# Fitting a minibinder to a Pedobacter lipocalin-like protein

The binder covers a patch of β-strands and neighbouring loops on a lipocalin-like protein from Pedobacter, where hydrophobic side chains lie among polar ones. All structures and outcomes described here are computed predictions, not laboratory measurements.

Target: MKIKLLSGALLLWLATGIAGCKKDNPNTLIVKLSGKWQVLKIETKTFNASGAVVTDNTVNYGVSDYLDFKNNESSDLEVSLAGTRQVGNYVVFLGTAFNLSLPSKLLACNAEVINDNTLQFTGTIDGSSPRTTETWFLKR

Starting binder, with 65 residues in three helices: QSEEEREIDRAAKGFKRWLERQLKAKEAEKGRRFFEMAVKKVKDHPELVEKLTKLYEEFLKKMAQ

A model of the two together, with the target as the first chain:
Amino acid sequence: MKIKLLSGALLLWLATGIAGCKKDNPNTLIVKLSGKWQVLKIETKTFNASGAVVTDNTVNYGVSDYLDFKNNESSDLEVSLAGTRQVGNYVVFLGTAFNLSLPSKLLACNAEVINDNTLQFTGTIDGSSPRTTETWFLKR
Amino acid sequence: QSEEEREIDRAAKGFKRWLERQLKAKEAEKGRRFFEMAVKKVKDHPELVEKLTKLYEEFLKKMAQ
């Protein structure tokens, strides 16, 4: 029964892997976000009580600057910007909604553009006063 | 289980883990703000809203202890 055992174990392993892939639909936000992205620029806006933009500033980044949505059970998030590295976590909701939790800030985000090579999202910095948003422009 | 049900379960599990971190750090206000933002973003998915609300209610009870 050696051939049947090997074939059975292999088929079970493949079937388990296929079932796992079935659970992770490539069109879901979590799959699309997963992995490492180069940060191109971040646009930071502040708003007054009436909702009008008060400040609007953009910082450009380079090839060493990244945001990494680790595909692990902890949903680890790693970011490195201008030589400063932070490790945190992310939570993905439905549609375009997700949150980033970093030691420096908590962002409540929506993806605005997302495909295999391009990610643009806007996040509101939790607890910011005045209300402050960041729009991240990423590629890979 | 449907694809939407799987996404709902994953989102709820992720939110639960996140709330547990805030509980340990005693960040009650951060938990409240995040919950309110999350509910607004997923309002069209009542099953997820219900799960997040139950998790947030548990968070409040534990924070009070």
């Amino acid at each position: 029964m050696k051939i049947k055992l090997l074939s059975g174990a292999l088929l079970l392993w493949l079937a388990t892997g296929i079932a796992g892939c079935k659970k992770d639909n490539p069109n879901t936000l979590i799959v699309k976000l997963s992995g490492k992205w180069q940060v191109l620029k971040i646009e930071t806006k502040t708003f007054n009580a009436s909702g009008a933009v008060v400040t609007d500033n953009t910082v450009n980044y380079g090839v060493s600057d990244y945001l990494d949505f680790k595909n692990n059970e902890s949903s680890d998030l790693e970011v490195s910007l201008a030589g400063t590295r932070q490790v945190g976590n992310y939570v993905v909701f439905l549609g375009t909604a997700f949150n980033l939790s970093l030691p420096s800030k908590l962002l409540a985000c929506n993806a605005e553009v997302i495909n295999d090579n391009t990610l643009q999202f806007t996040g509101t910095i939790d607890g910011s006063s005045p209300r402050t948003t960041e729009t991240w422009f990423l590629k890979r | 289980q449907s694809e939407e049900e799987r996404e709902i379960d994953r989102a709820a599990k992720g939110f639960k883990r996140w709330l547990e971190r805030q509980l340990k750090a005693k960040e009650a206000e951060k938990g409240r703000r995040f919950f309110e933002m999350a509910v607004k973003k997923v309002k069209d998915h009542p099953e997820l809203v219900e799960k997040l609300t139950k998790l947030y209610e548990e968070f409040l009870k534990k924070m009070a202890q």

Each variant mutates the template, meaning the best binder so far. Residues belong to the binder unless marked as the target's.

## Variant 1

The mutations are A to M at position 11 and K to D at position 30. A11, in helix 1, rests on target F93; K30, in helix 2, grazes target L106. In silico, affinity falls sharply, so the template stands. No reliable pose emerges. Methionine may crowd target F93, but either mutation could be responsible.

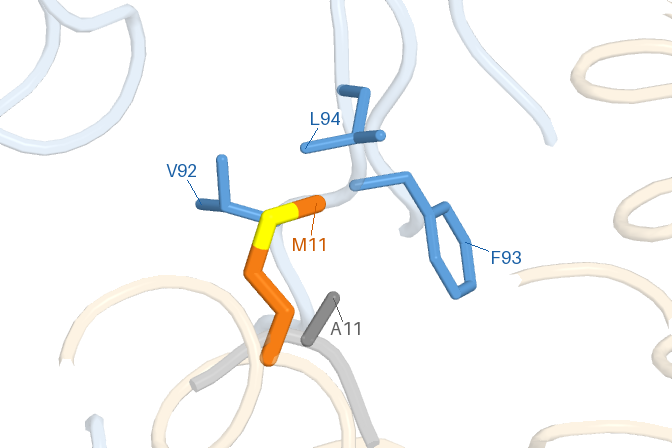
A to M at position 11, overlaid on the template's pose, with the old side chain gray, the new orange, and target V92, F93 and L94 blue. Dashes in these pictures mark polar contacts in a single prediction; the text goes by what most predictions agree on, which may be fewer bonds.

## Variant 2

R to K at position 6 accompanies F to M at position 34. R6 contacts target K23, and F34, in helix 2, contacts target N99 and L106. Benchmarked against the template, the variant ranks higher for predicted binding and replaces it. K6 has no stable contact, M34 retains target N99, and R33 gains a hydrogen bond to the target D126 backbone. Flexible methionine may help helix 2 settle, though its effect is not isolated.

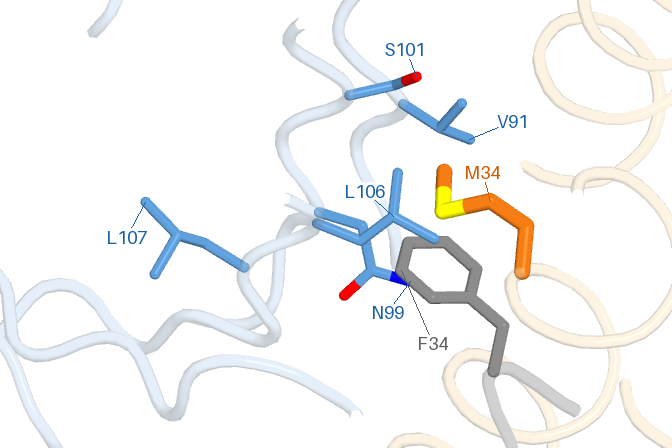
F to M at position 34, beside target N99, S101 and L106.

## Variant 3

The mutation is K to Q at position 41, in helix 2. Lysine lies against target A97, A108 and C109, hydrogen-bonding to target N110 and the target C109 backbone. The predicted outcome is a large gain in binding, and Q41 is carried forward. Glutamine hydrogen-bonds to target N99 and the backbones of target F98 and C109. A shorter, neutral side chain probably fits these strands more comfortably.

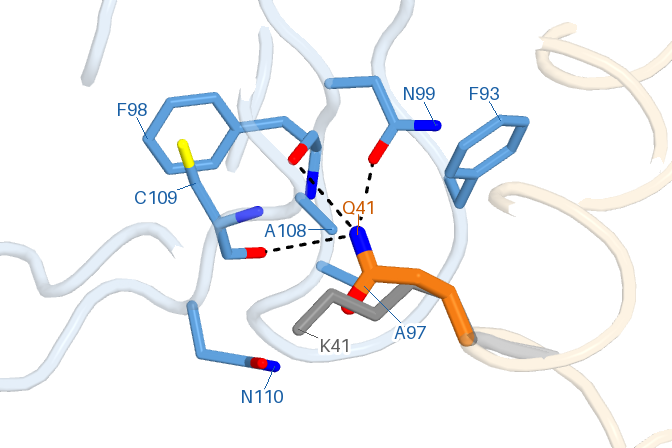
K to Q at position 41, beside target F98, N99 and C109.

## Variant 4

R to L at position 21 joins H to N at position 45. R21 hydrogen-bonds to target N89 and the target S74 backbone; H45, in a loop, touches target L94. Grafting both onto the template leaves its modelled grip about the same, and neither is kept. L21 only brushes arginine's partners, while N45 retains target L94, suggesting that those hydrogen bonds are dispensable.

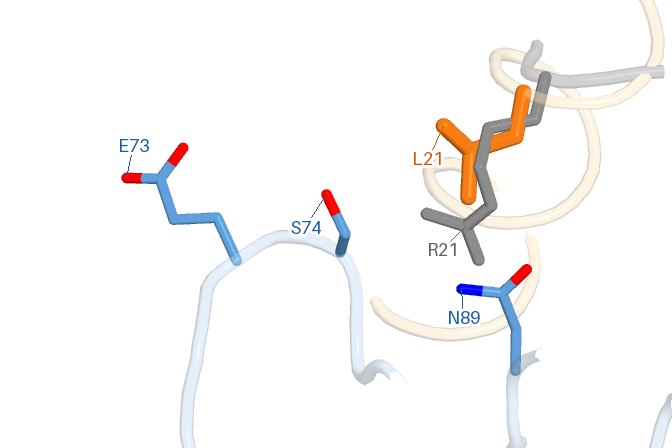
R to L at position 21, near target S74 and N89.

## Variant 5

Q to R at position 41 replaces the amide bonded to target F98, N99 and C109. Computed affinity declines steeply, so glutamine stays. Arginine bonds to target N99, C109 and N110, while R10 loses its backbone bonds to target V92 and F93. Extra length and charge may disturb how the binder sits.

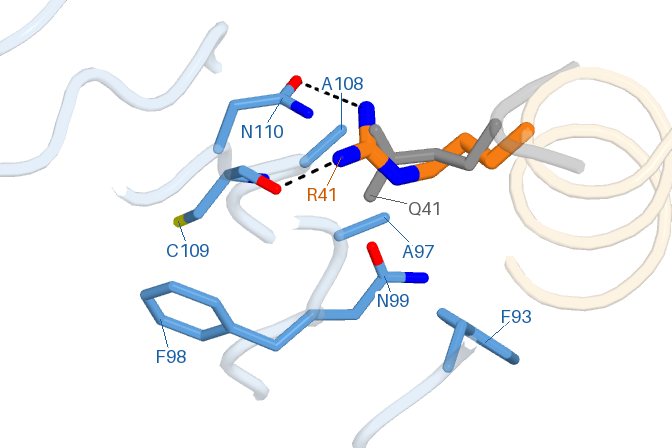
Q to R at position 41, beside target N99, C109 and N110.

## Variant 6

Helix 1 receives W to Y at position 18 and A to K at position 25. W18 rests on target V91; A25 has no lasting target contact. The variant ranks higher for predicted binding and becomes the template. Y18 touches target N89, V91 and S101, hydrogen-bonding to the serine, while K25 stays unengaged. The smaller ring and its hydroxyl plausibly suit this partly polar patch, although K25 may contribute.

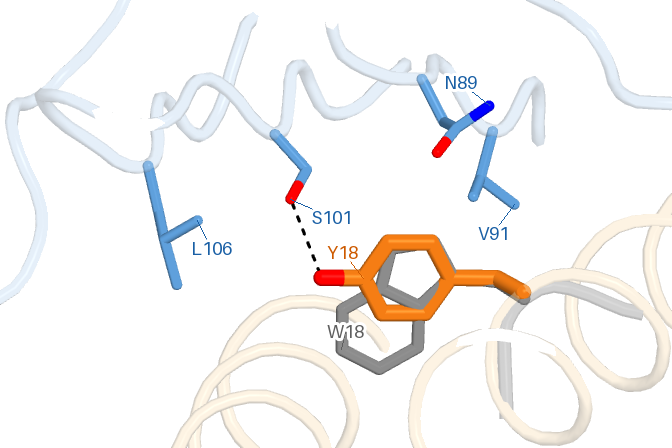
W to Y at position 18, beside target N89, V91 and S101.

## Variant 7

R to Y at position 17 comes with L to V at position 52. R17 forms a salt bridge and a backbone hydrogen bond with target E73; L52, in helix 3, grazes target F93. The outcome is no real change in predicted binding, and neither is retained. V52 makes no stable contact. Y17 touches and hydrogen-bonds to target E73, perhaps compensating for the salt bridge.

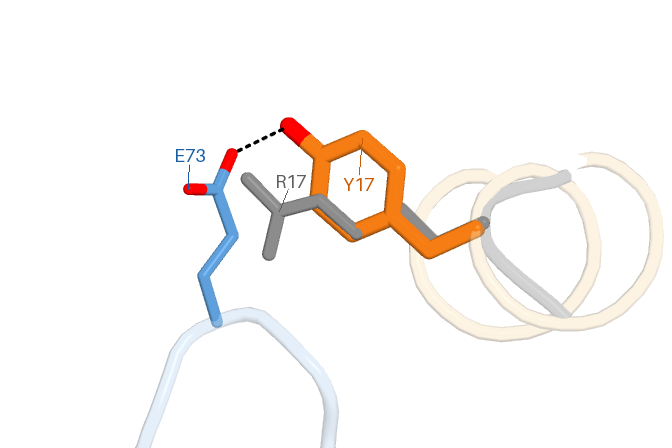
R to Y at position 17, beside target E73.

## Variant 8

The mutations are E to W at position 7 and R to Y at position 33. E7 skims target F93 and L94; R33 touches target L106 and forms a salt bridge with target D126. Grafting them in greatly loosens the predicted grip, and both are dropped. The binder cannot be placed reliably, so added bulk and lost charge pairing are only possible causes.

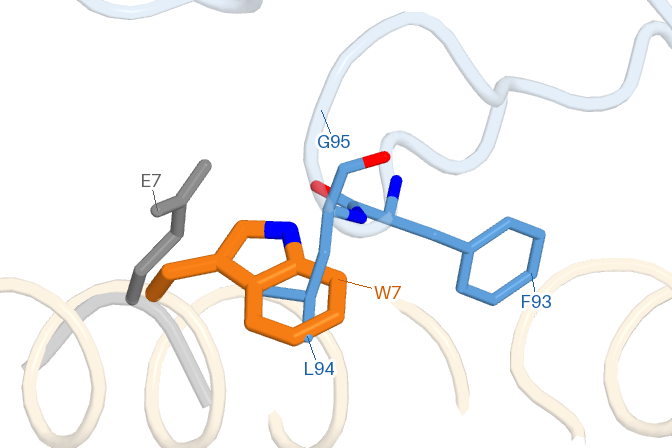
E to W at position 7, overlaid on the template's pose near target F93 and L94.

## Variant 9

M to K at position 34 alters a side chain lying across target N99, S101 and L106. In silico, affinity declines, and methionine stays. Lysine hydrogen-bonds to target N99 and S101 but leaves target L106, and Y18 loses its bond to target S101. The new bonds probably cannot repay the cost of partly burying a charge.

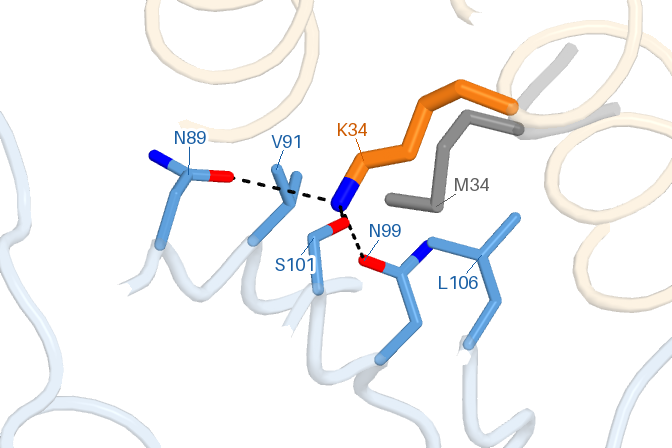
M to K at position 34, beside target N99, S101 and L106.

## Variant 10

K to A at position 6 accompanies R to K at position 17. K6 has no regular partner, whereas R17 pairs with target E73. The variant ranks about equally for predicted binding, so the template remains. A6 is also unengaged, and K17 preserves the salt bridge. Target E73 seems to accept several polar partners.

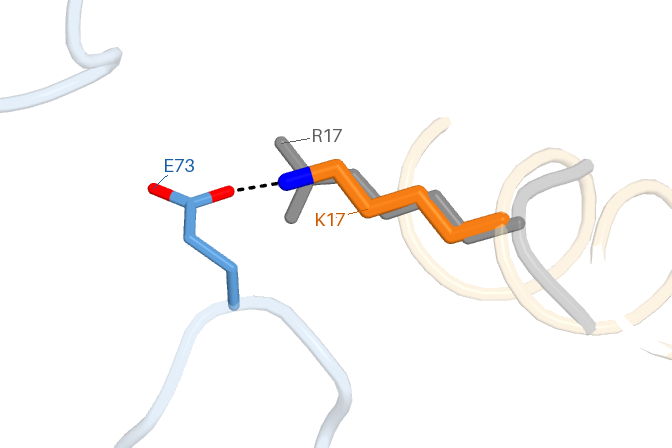
R to K at position 17, beside target E73.

## Variant 11

The mutation is Q to W at position 41, where glutamine touches target A97 and A108 and bonds to target N99 and C109. The computed outcome is a large loss of binding, and tryptophan is rejected. It keeps the bond to target N99 but not to target C109, and the binder shifts. The ring is probably too bulky here.

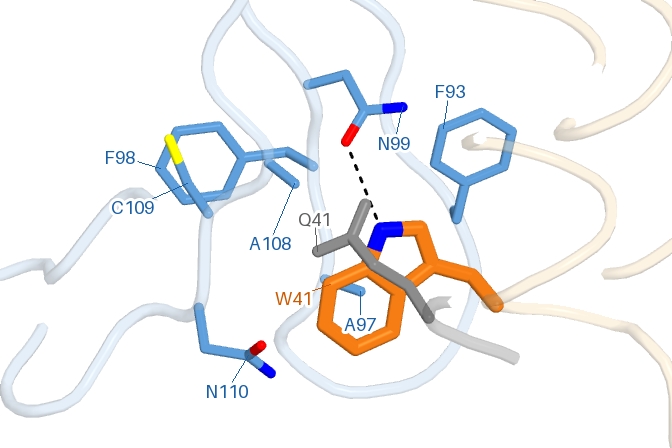
Q to W at position 41, beside target A97, N99 and A108.

## Variant 12

K to I at position 30 joins Q to A at position 41. K30 brushes target S101, L102, P103 and L106; Q41 bonds to target N99 and C109. Grafting the pair in leaves the modelled grip essentially unchanged, and neither is adopted. I30 grazes target L106, while A41 gives up the bonds and touches target F93. Unless I30 compensates, avoiding bulk at position 41 seems more important than hydrogen bonding.

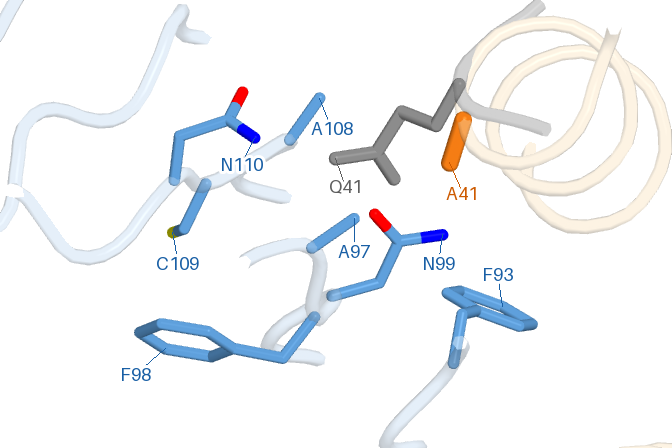
Q to A at position 41, near target F93, N99 and C109.

## Variant 13

Y to W at position 18 comes with L to R at position 23. Y18 touches target N89 and V91 and bonds to target S101; L23 has no stable target contact. Computed affinity declines, so the template stands. W18 loses target N89 and the hydrogen bond, and R23 finds no partner. This again points toward tyrosine, although R23 could instead unsettle the binder's fold.

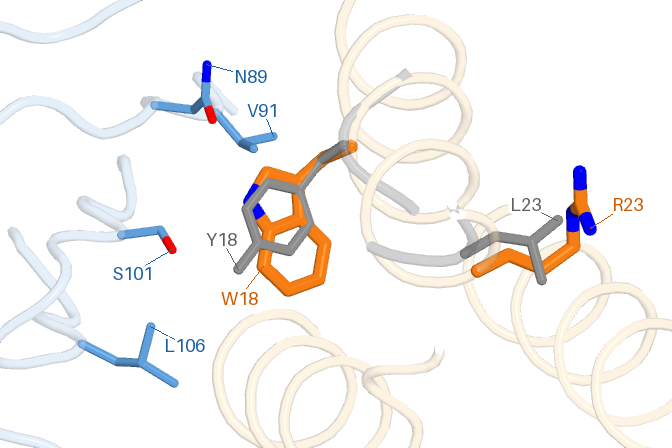
Y to W at position 18 and L to R at position 23, with target N89, V91 and S101.

## Variant 14

The mutations are K to R at position 30 and L to A at position 48. K30 skims the surface around target P103; L48, in helix 3, rests on target L94. Predicted binding ranks level with the template, which is kept. R30 hydrogen-bonds to target S101 and the backbones of target L102 and P103, while A48 loses contact. The effects may cancel, or both may be small.

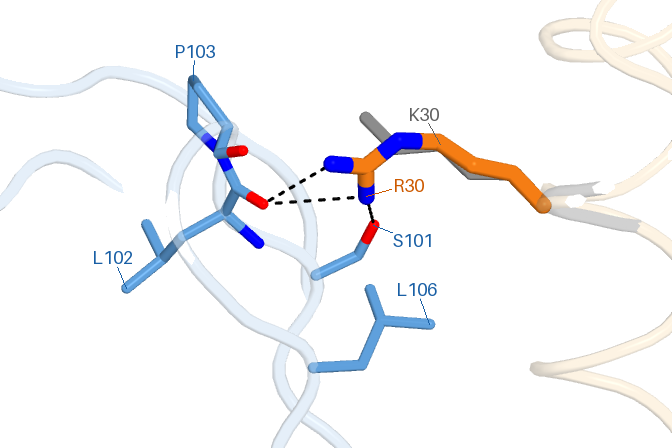
K to R at position 30, with the template overlaid on the new pose near target S101, L102 and P103.

## Variant 15

F to K at position 15 accompanies M to Q at position 37. F15 grazes target V91; M37, in helix 2, nestles among target N99, L106, L107, A108 and D126. The predicted outcome is a severe loss of binding, and both are discarded. No dependable pose remains. Polar replacements may weaken hydrophobic packing at the interface or between the binder's helices.

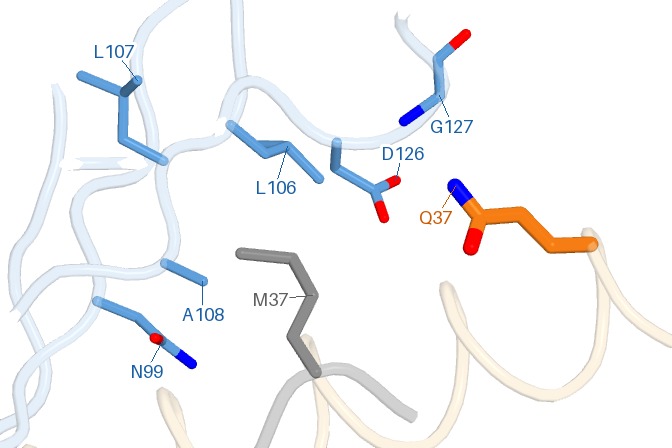
M to Q at position 37, overlaid on the template's pose near target L106, A108 and D126.

## Variant 16

I to M at position 8 changes a helix 1 residue lying against target L94. Grafting it in makes little difference to the predicted grip, so isoleucine stays. Methionine keeps the same contact, suggesting that either hydrophobic side chain serves.

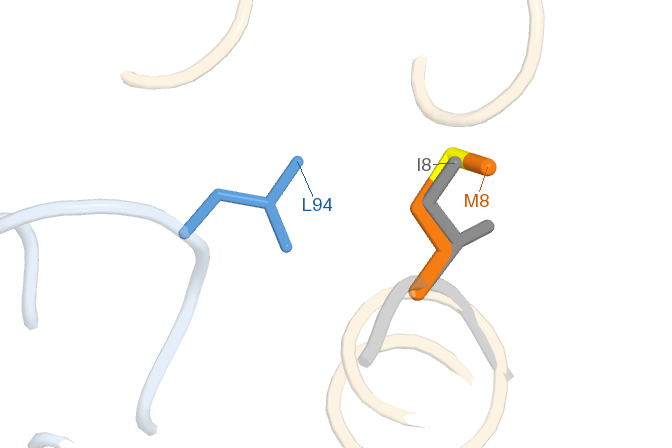
I to M at position 8, beside target L94.

## What this target wants from a binder

The best design is variant 6, whose predicted binding is far better than the starting binder's. Its mutated residues are K6, Y18, K25, M34 and Q41.

Final binder: QSEEEKEIDRAAKGFKRYLERQLKKKEAEKGRRMFEMAVKQVKDHPELVEKLTKLYEEFLKKMAQ

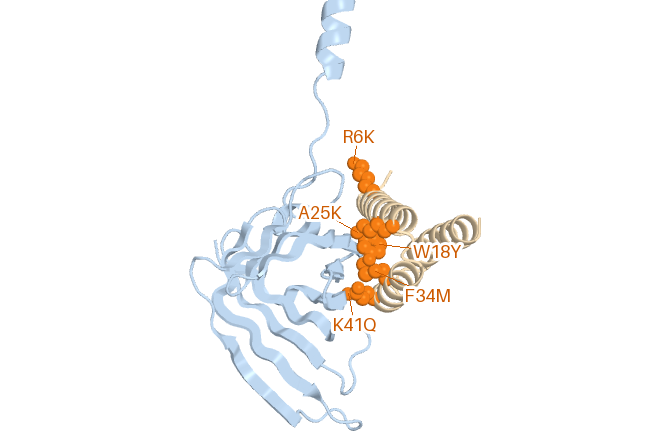
The final complex, with the target pale blue, the binder pale orange, and side chains that differ from the start as orange spheres.

The predictions most clearly favor a compact, neutral side chain at position 41. Glutamine far outperforms lysine, arginine and tryptophan, and alanine appears tolerated. At position 34 they favor methionine over lysine, despite lysine's extra hydrogen bonds.

Paired mutations give less certain support to tyrosine at position 18, beside target S101. They likewise suggest keeping small A11 against target F93, hydrophobic M37 against target L106 and A108, and positive R33 opposite target D126.

A38 and V42 also cover target F93, while I8, H45 and L48 surround target L94. Positions 8, 17, 21, 45 and 48 tolerate the replacements tried, mostly in pairs. Overall, the predictions favor preserving hydrophobic contact and avoiding bulk at position 41 or positive charge at positions 34 and 41.